Client: The target is an HTH arsR-type domain-containing protein from Sulfolobaceae.

Target sequence: MQRMMFLKEEQIKLILDPLNYKILELLINEELNPTQISQKLDIPIPTVWRRLNKLEKGGLIEVVKVTRLNNIRSKFYRAKAVYYSFPITFKVSPKDEKVKEIYERFTKILTEIYGLIGKYNTIPPGVDPIDYSVLLDVIANLEVVLEKEEEIRELLEISKKLFFSLVKADDK

Starting minibinder: VDIQKLYEEVLDKVDAMKSPEEIRKYYDEVRPLAKSLFDEFKKEGDKEQVDFVIQFFAYYSGYVSKYVPGTYKDVVDTLYN

This is the structural model for those sequences.
Amino acid sequence: MQRMMFLKEEQIKLILDPLNYKILELLINEELNPTQISQKLDIPIPTVWRRLNKLEKGGLIEVVKVTRLNNIRSKFYRAKAVYYSFPITFKVSPKDEKVKEIYERFTKILTEIYGLIGKYNTIPPGVDPIDYSVLLDVIANLEVVLEKEEEIRELLEISKKLFFSLVKADDK
Amino acid sequence: VDIQKLYEEVLDKVDAMKSPEEIRKYYDEVRPLAKSLFDEFKKEGDKEQVDFVIQFFAYYSGYVSKYVPGTYKDVVDTLYN
């Protein structure tokens, strides 16, 4: 299981379906079989089976355990990642050259956070994927913030000065 | 482009390598490709693909840093210089 995976367009379309979204959200948090999903979402088991087949073939979930009781096989599913990266919002281009510079400096800091998260993106077996991912996010953000404290303070000062200058100009 | 498949492929190659020297050599092969893609998409104004290249190369460089210290910091130097 990964902390984050990169989606392609077909997978984004699957997730945008409200029922697929609800099923995927459950499977991010828990290993579940079709009966458990049916009970949690109050939907018919045949509907759950069709959706799980689509999500599995779409590469969003996987079978993590198979159990047998009285010659009946039960497949337990889990999401392949905790988080998903996809372009769901339009990117903006700042118009002011100083704002462009500020945005680029900020993006460089975020990129270093991404790199530190990426170091541990593969979740080892036998650990809770949510606890692992939350701790990784906290560590990566706090370590980079502390390492770059002076740069962040300077960037914040410059950003606030320009921001409040824009607000003052609007009063005219 | 299937960025997840590319990411998995480059990680699988790193895992099959036997030394940090091999991993560094492969990293130096991937790095100019990532820079080329970043520059091409930035020139075309394709902001979504620019973001995917940044995330891909950051995650790849982060993983490599387990074996070759400091590569996750190369991302900024590679893409923004």

Consultant: All structures and binding effects here are computed predictions, with no experimental measurements behind them.

Client: The first mutant is K47->E, in the binder's helix 3, where the lysine rests against target K91. How does it compare with the starting design?

Consultant: It is predicted to outperform it and becomes the incumbent. E47 lies against target S93, and binder Q4 picks up target K8. Removing a positive charge beside a target lysine plausibly helps, although no salt bridge to K91 appears.

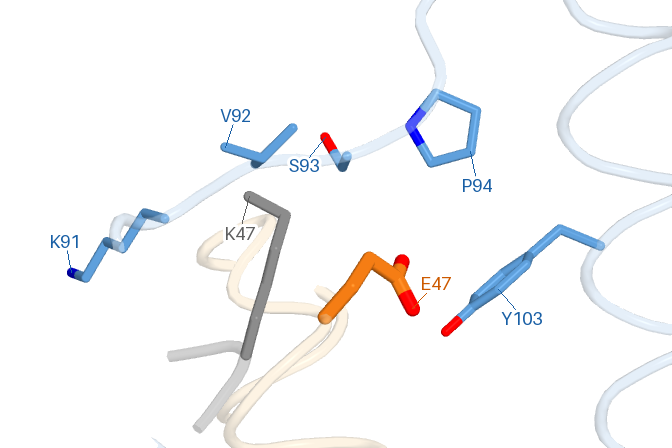
K47->E near target K91, S93 and Y103, with the old side chain gray, the new one orange and target residues blue. Only one of the repeated predictions is pictured each time, with dashes for its possible hydrogen bonds; the text goes by what most predictions agree on, which may be fewer bonds.

Client: Binder Q55, also in helix 3, touches target F6 and Y114 and hydrogen-bonds to S85. Weaker or stronger with Q55->H?

Consultant: Weaker, by prediction. Histidine keeps both aromatic neighbours but loses the bond to S85, and binder E47 leaves target S93. The rigid ring probably cannot place a polar atom where the flexible amide does.

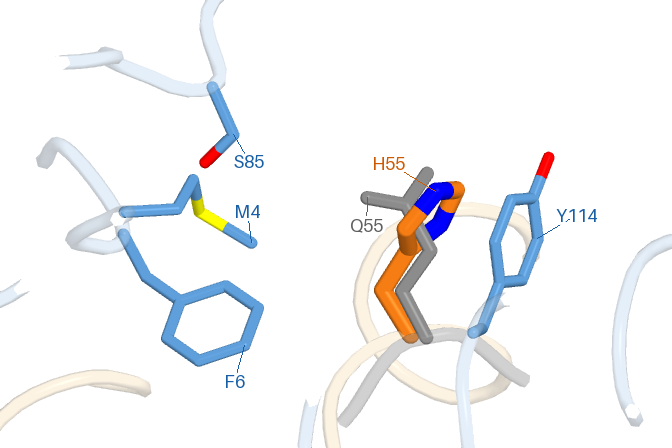
Q55->H among target M4, F6, S85 and Y114.

Client: Binder E47 touches target S93, and Y80 in helix 4 lies against target E104 and K108. Does E47->K with Y80->F make the binder stickier?

Consultant: No, it is modelled as far less sticky. K47 only grazes target V92, while F80 keeps the tyrosine's partners. Restoring the positive charge may hurt, but its effect cannot be separated from that of the missing hydroxyl.

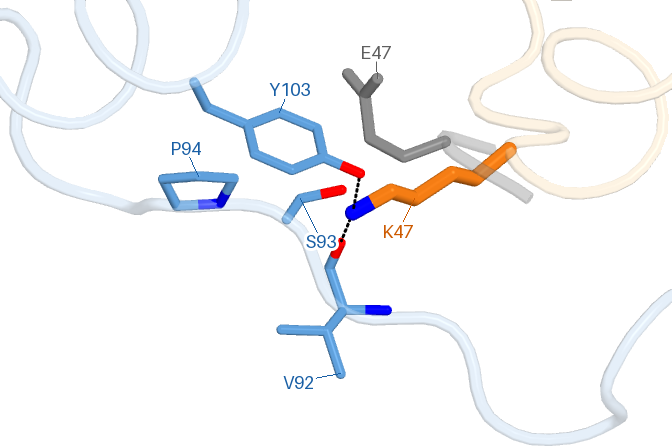
E47->K beside target V92, S93, P94 and Y103.

Client: Give a verdict on E47->D, shortening the binder side chain that meets target S93: tighter, looser or the same?

Consultant: Looser, the prediction says. D47 contacts target K91 in place of S93. The charge is unchanged, so glutamate's extra reach seems to matter too. The incumbent still carries only K47->E.

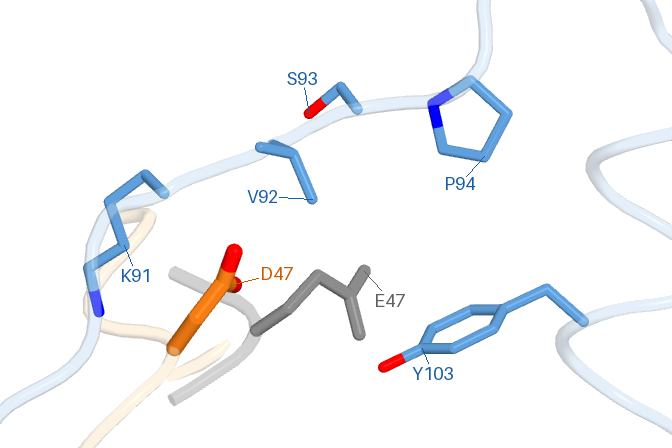
E47->D near target K91, S93 and Y103.

Client: Binder D46, in the loop before helix 3, touches target K91, and D51 within that helix brushes target Y103. Evaluate D46->E with D51->E.

Consultant: It probably underperforms the incumbent by a wide margin, and the mutant cannot be placed reliably on the target. Both charges are preserved, so added length may be the trouble, at either position or both.

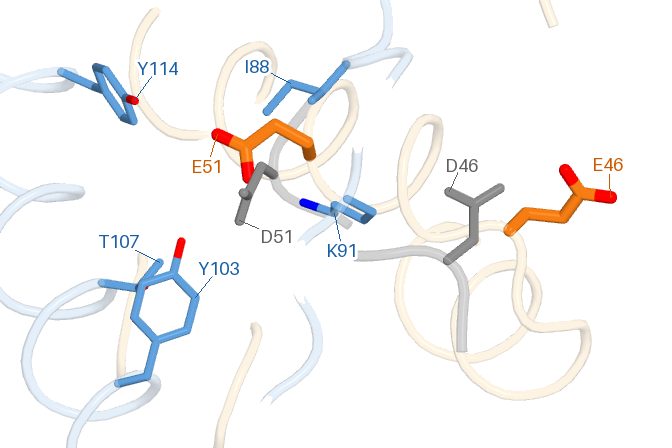
D46->E and D51->E with target I88, K91, Y103, T107 and Y114.

Client: Binder Y63, in helix 3, makes only glancing contact with target G118 and K119. Weaker or stronger with Y63->N?

Consultant: Much weaker in the prediction, with no dependable binding arrangement. Such light contact hardly explains that. The ring may support the binder's own fold, and asparagine is also less suited to a helix.

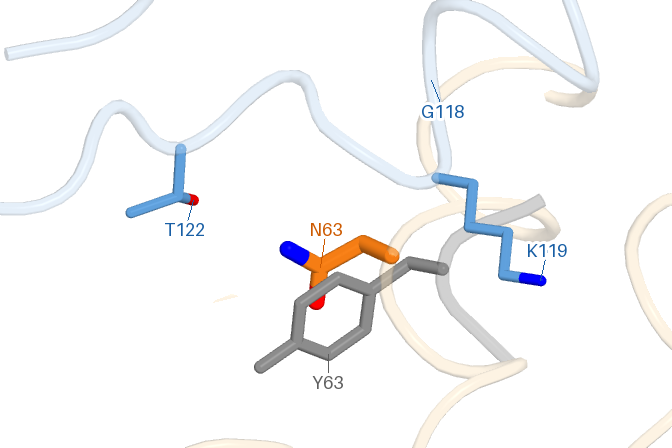
Y63->N near target G118, K119 and T122.

Client: In helix 3, binder F52 covers target F6, S85, F86 and P87, and I54 touches target T111. Does F52->L with I54->L make it stickier?

Consultant: Yes, it is predicted to be stickier, and both substitutions join K47->E in the incumbent. The binder shifts, leaving L52 on target F6 and L54 against target I88. In helix 1, binder Q4 gives up several contacts but hydrogen-bonds to the backbone of target M4, and binder E8 bonds to target Q2. The leucines may allow a better seating overall, though neither can be credited alone.

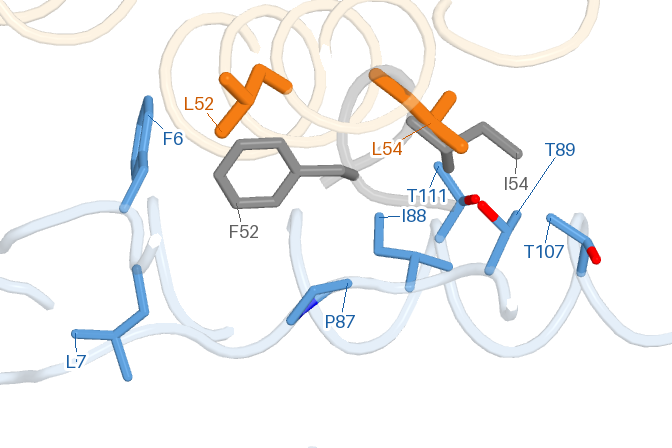
F52->L and I54->L with target F6, P87, I88 and T111.

Client: Binder Y59, in helix 3, sits among target M4, F6, Y114, I117 and G118, and both touches and hydrogen-bonds to S85. What is the verdict on Y59->L?

Consultant: Looser, as computed. Leucine keeps the other neighbours but loses S85. This mostly hydrophobic pocket seems to prefer a ring that fills it and also delivers a hydroxyl to the serine.

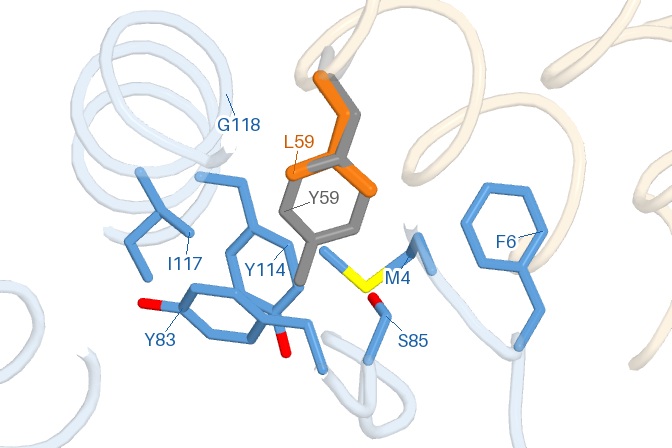
Y59->L among target M4, F6, S85, Y114, I117 and G118.

Client: Binder Q4 hydrogen-bonds to the backbone of target M4 and F6, and Y72 in helix 4 lies over target G115. Evaluate Q4->W with Y72->H.

Consultant: It is expected to fall far short of the incumbent, and its position on the target is uncertain. Tryptophan cannot reproduce an amide's paired donor and acceptor along a strand edge, and histidine offers less surface than tyrosine. Either could be responsible.

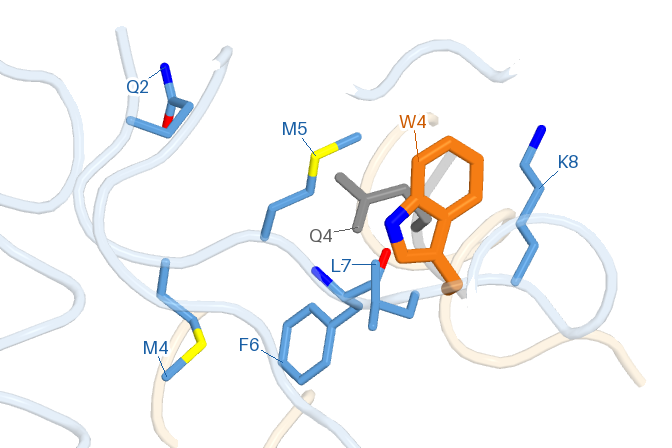
Q4->W beside target Q2, M4, M5, F6 and K8.

Client: Binder G62, in helix 3, just skims target G115, G118 and K119. Weaker or stronger with G62->A?

Consultant: Far weaker, by prediction, with no trustworthy complex. Glycines facing each other let helices approach very closely, so even a methyl group may wedge these two apart.

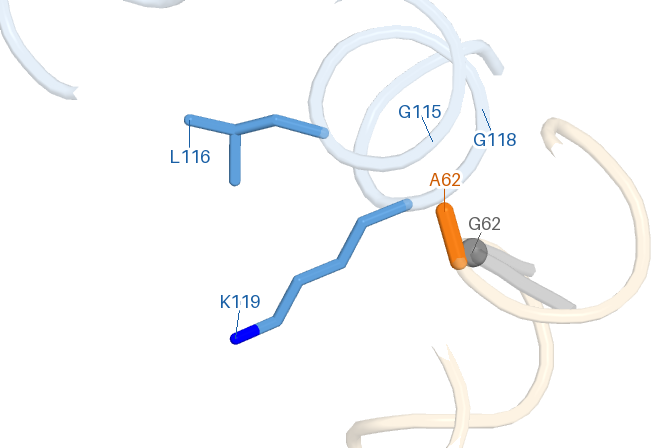
G62->A laid onto the incumbent's pose, facing target G115, G118 and K119.

Client: One turn earlier, binder A58 lightly touches target T111, Y114 and G115. Does A58->S make it stickier?

Consultant: Yes, stickier in the model, so the incumbent now carries A58->S as well. S58 settles against target T111, while binder E47 gains target K91 and binder E48 gains target K8. Serine probably fills a little more space while staying small. No new hydrogen bond appears to explain the gain.

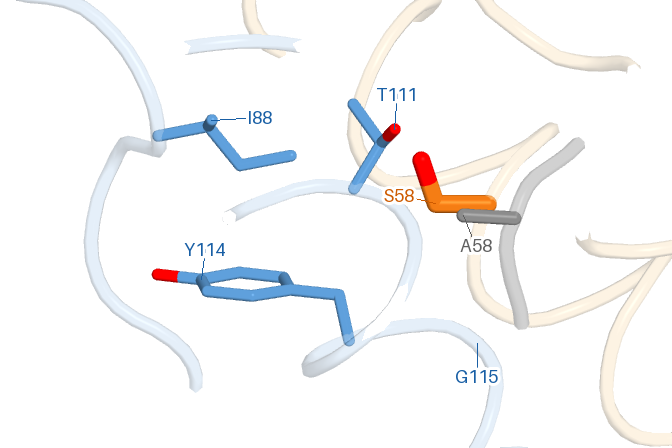
A58->S near target I88, T111, Y114 and G115.

Client: Binder D15, in helix 1, forms a salt bridge with target R3, and L54 nestles against target I88 and T111. Your verdict on D15->F with L54->F?

Consultant: Much looser is the prediction, and no convincing docked arrangement emerges. F15 cannot form the salt bridge, and F54 may crowd a space that suits leucine. Their separate costs are unknown.

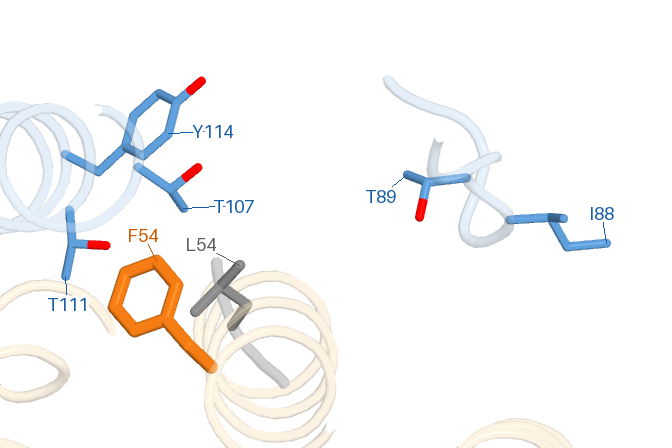
L54->F among target I88, T89, T107, T111 and Y114.

Client: Evaluate G62->D, at the binder glycine that skims target G115, G118 and K119.

Consultant: It probably does far worse than the incumbent, without a reliable placement. Aspartate might in principle pair with K119, but together with the alanine result this suggests there is too little room for a side chain.

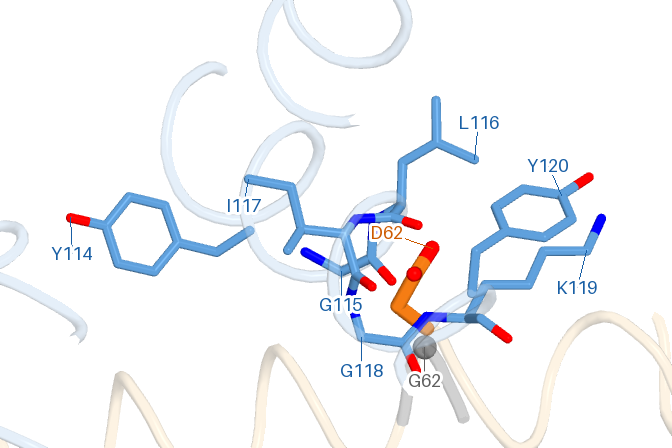
G62->D laid onto the incumbent's pose, beside target Y114, G115, G118 and K119.

Client: Binder Y7, in helix 1, leans on target F6. Weaker or stronger with Y7->L?

Consultant: Predicted to be much weaker, with the binding geometry left unresolved. Leucine is hydrophobic too, so the likely loss is the broad ring against F6, or perhaps support within the binder.

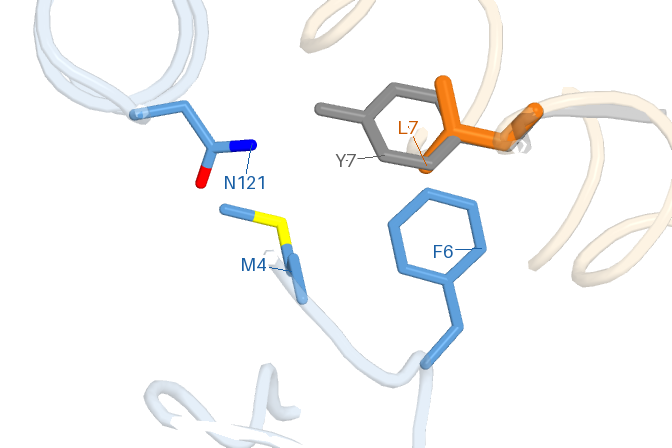
Y7->L laid onto the incumbent's pose, near target M4, F6 and N121.

Client: Binder F56, in helix 3, also touches target F6. Does F56->I make it stickier?

Consultant: No, far less sticky, as modelled. I56 still reaches F6, but helix 1 loses the contacts of binder I3 with target F6, Q4 with the target M4 backbone and L11 with target R3. Binder Q4 and E8 find other contacts that do not appear to compensate. The phenylalanine may help hold helix 1 in position.

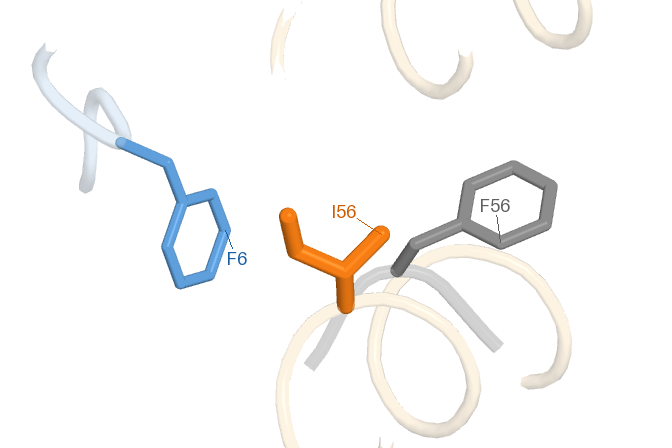
F56->I beside target F6.

Client: Binder I3, in helix 1, touches target F6, and K73 in helix 4 forms a salt bridge with target E147. Tighter, looser or the same with I3->Y and K73->E?

Consultant: Far looser, by the computation. Y3 stays on F6, but E73 has no lasting partner. The binder shifts, losing its L11 and D15 contacts with target R3 and its Q4 bond to target M4. Repulsion from E147 and the bulk of tyrosine are both plausible causes.

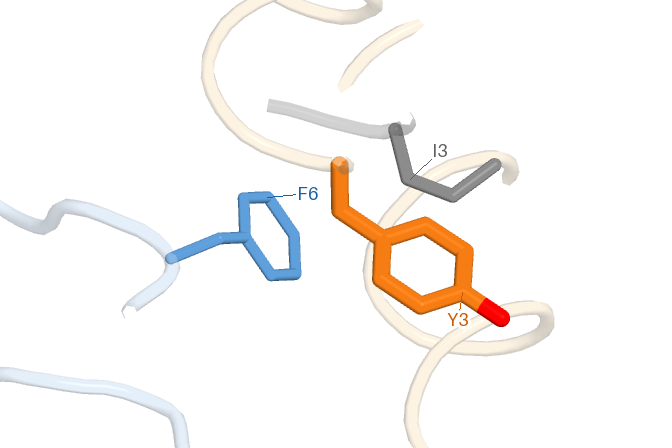
I3->Y beside target F6.

Client: Binder E8, in helix 1, now only brushes target Q2, and E47 rests against target K91. Evaluate E8->R with E47->D.

Consultant: It probably underperforms the incumbent badly, and no credible bound position is found. Aspartate at 47 was already unfavourable in an earlier background, and arginine adds positive charge near target R3. How much each contributes here is unclear.

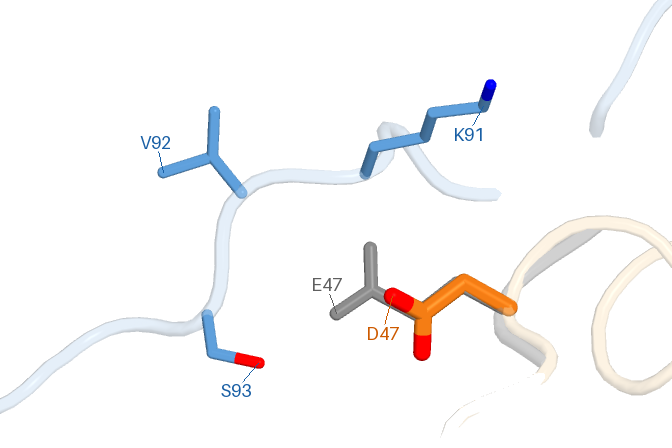
E47->D laid onto the incumbent's pose, near target K91, V92 and S93.

Client: Which design comes out best overall?

Consultant: The one carrying K47->E, F52->L, I54->L and A58->S. It is predicted to bind far better than the starting design, with a confidently modelled interface.

Its sequence: VDIQKLYEEVLDKVDAMKSPEEIRKYYDEVRPLAKSLFDEFKKEGDEEQVDLVLQFFSYYSGYVSKYVPGTYKDVVDTLYN

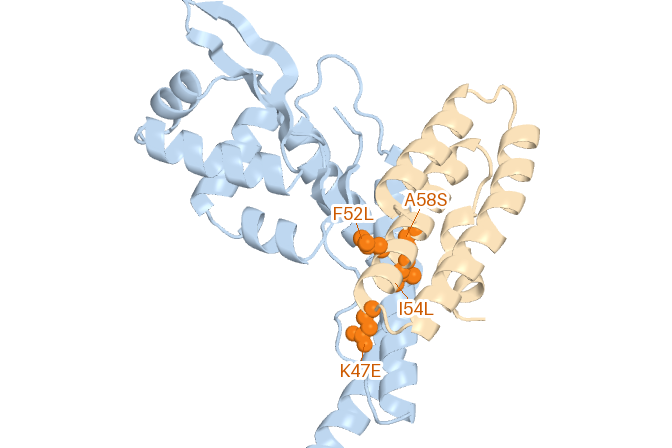
The whole final complex, with the target pale blue, the binder pale orange and side chains that differ from the start as orange spheres.

Client: What does this target want from a binder?

Consultant: The predictions favor a hydrophobic cluster around target F6, made by binder I3, Y7, L52, F56 and Y59, with aromatic rings kept at 7, 56 and 59. They favor polar groups that reach the target's strands: Q55 and Y59 to S85, and Q4 to the backbone of M4 and F6.

Against the target helix running from T111 to K119, they favor glycine at binder 62, serine at 58 and tyrosine at 63. Leucine at 54, adopted together with L52, meets target I88 and T111. At the edges, glutamate is the preferred residue tried at 47, near target K91. The best design also keeps salt bridges from D15 to target R3 and from K73 to target E147, though neither is tested alone.

The changes to avoid, on these predictions, are adding a side chain at 62, replacing the rings at 7, 56, 59 or 63 with smaller groups, giving up the bonds to S85, and putting lysine or aspartate at 47.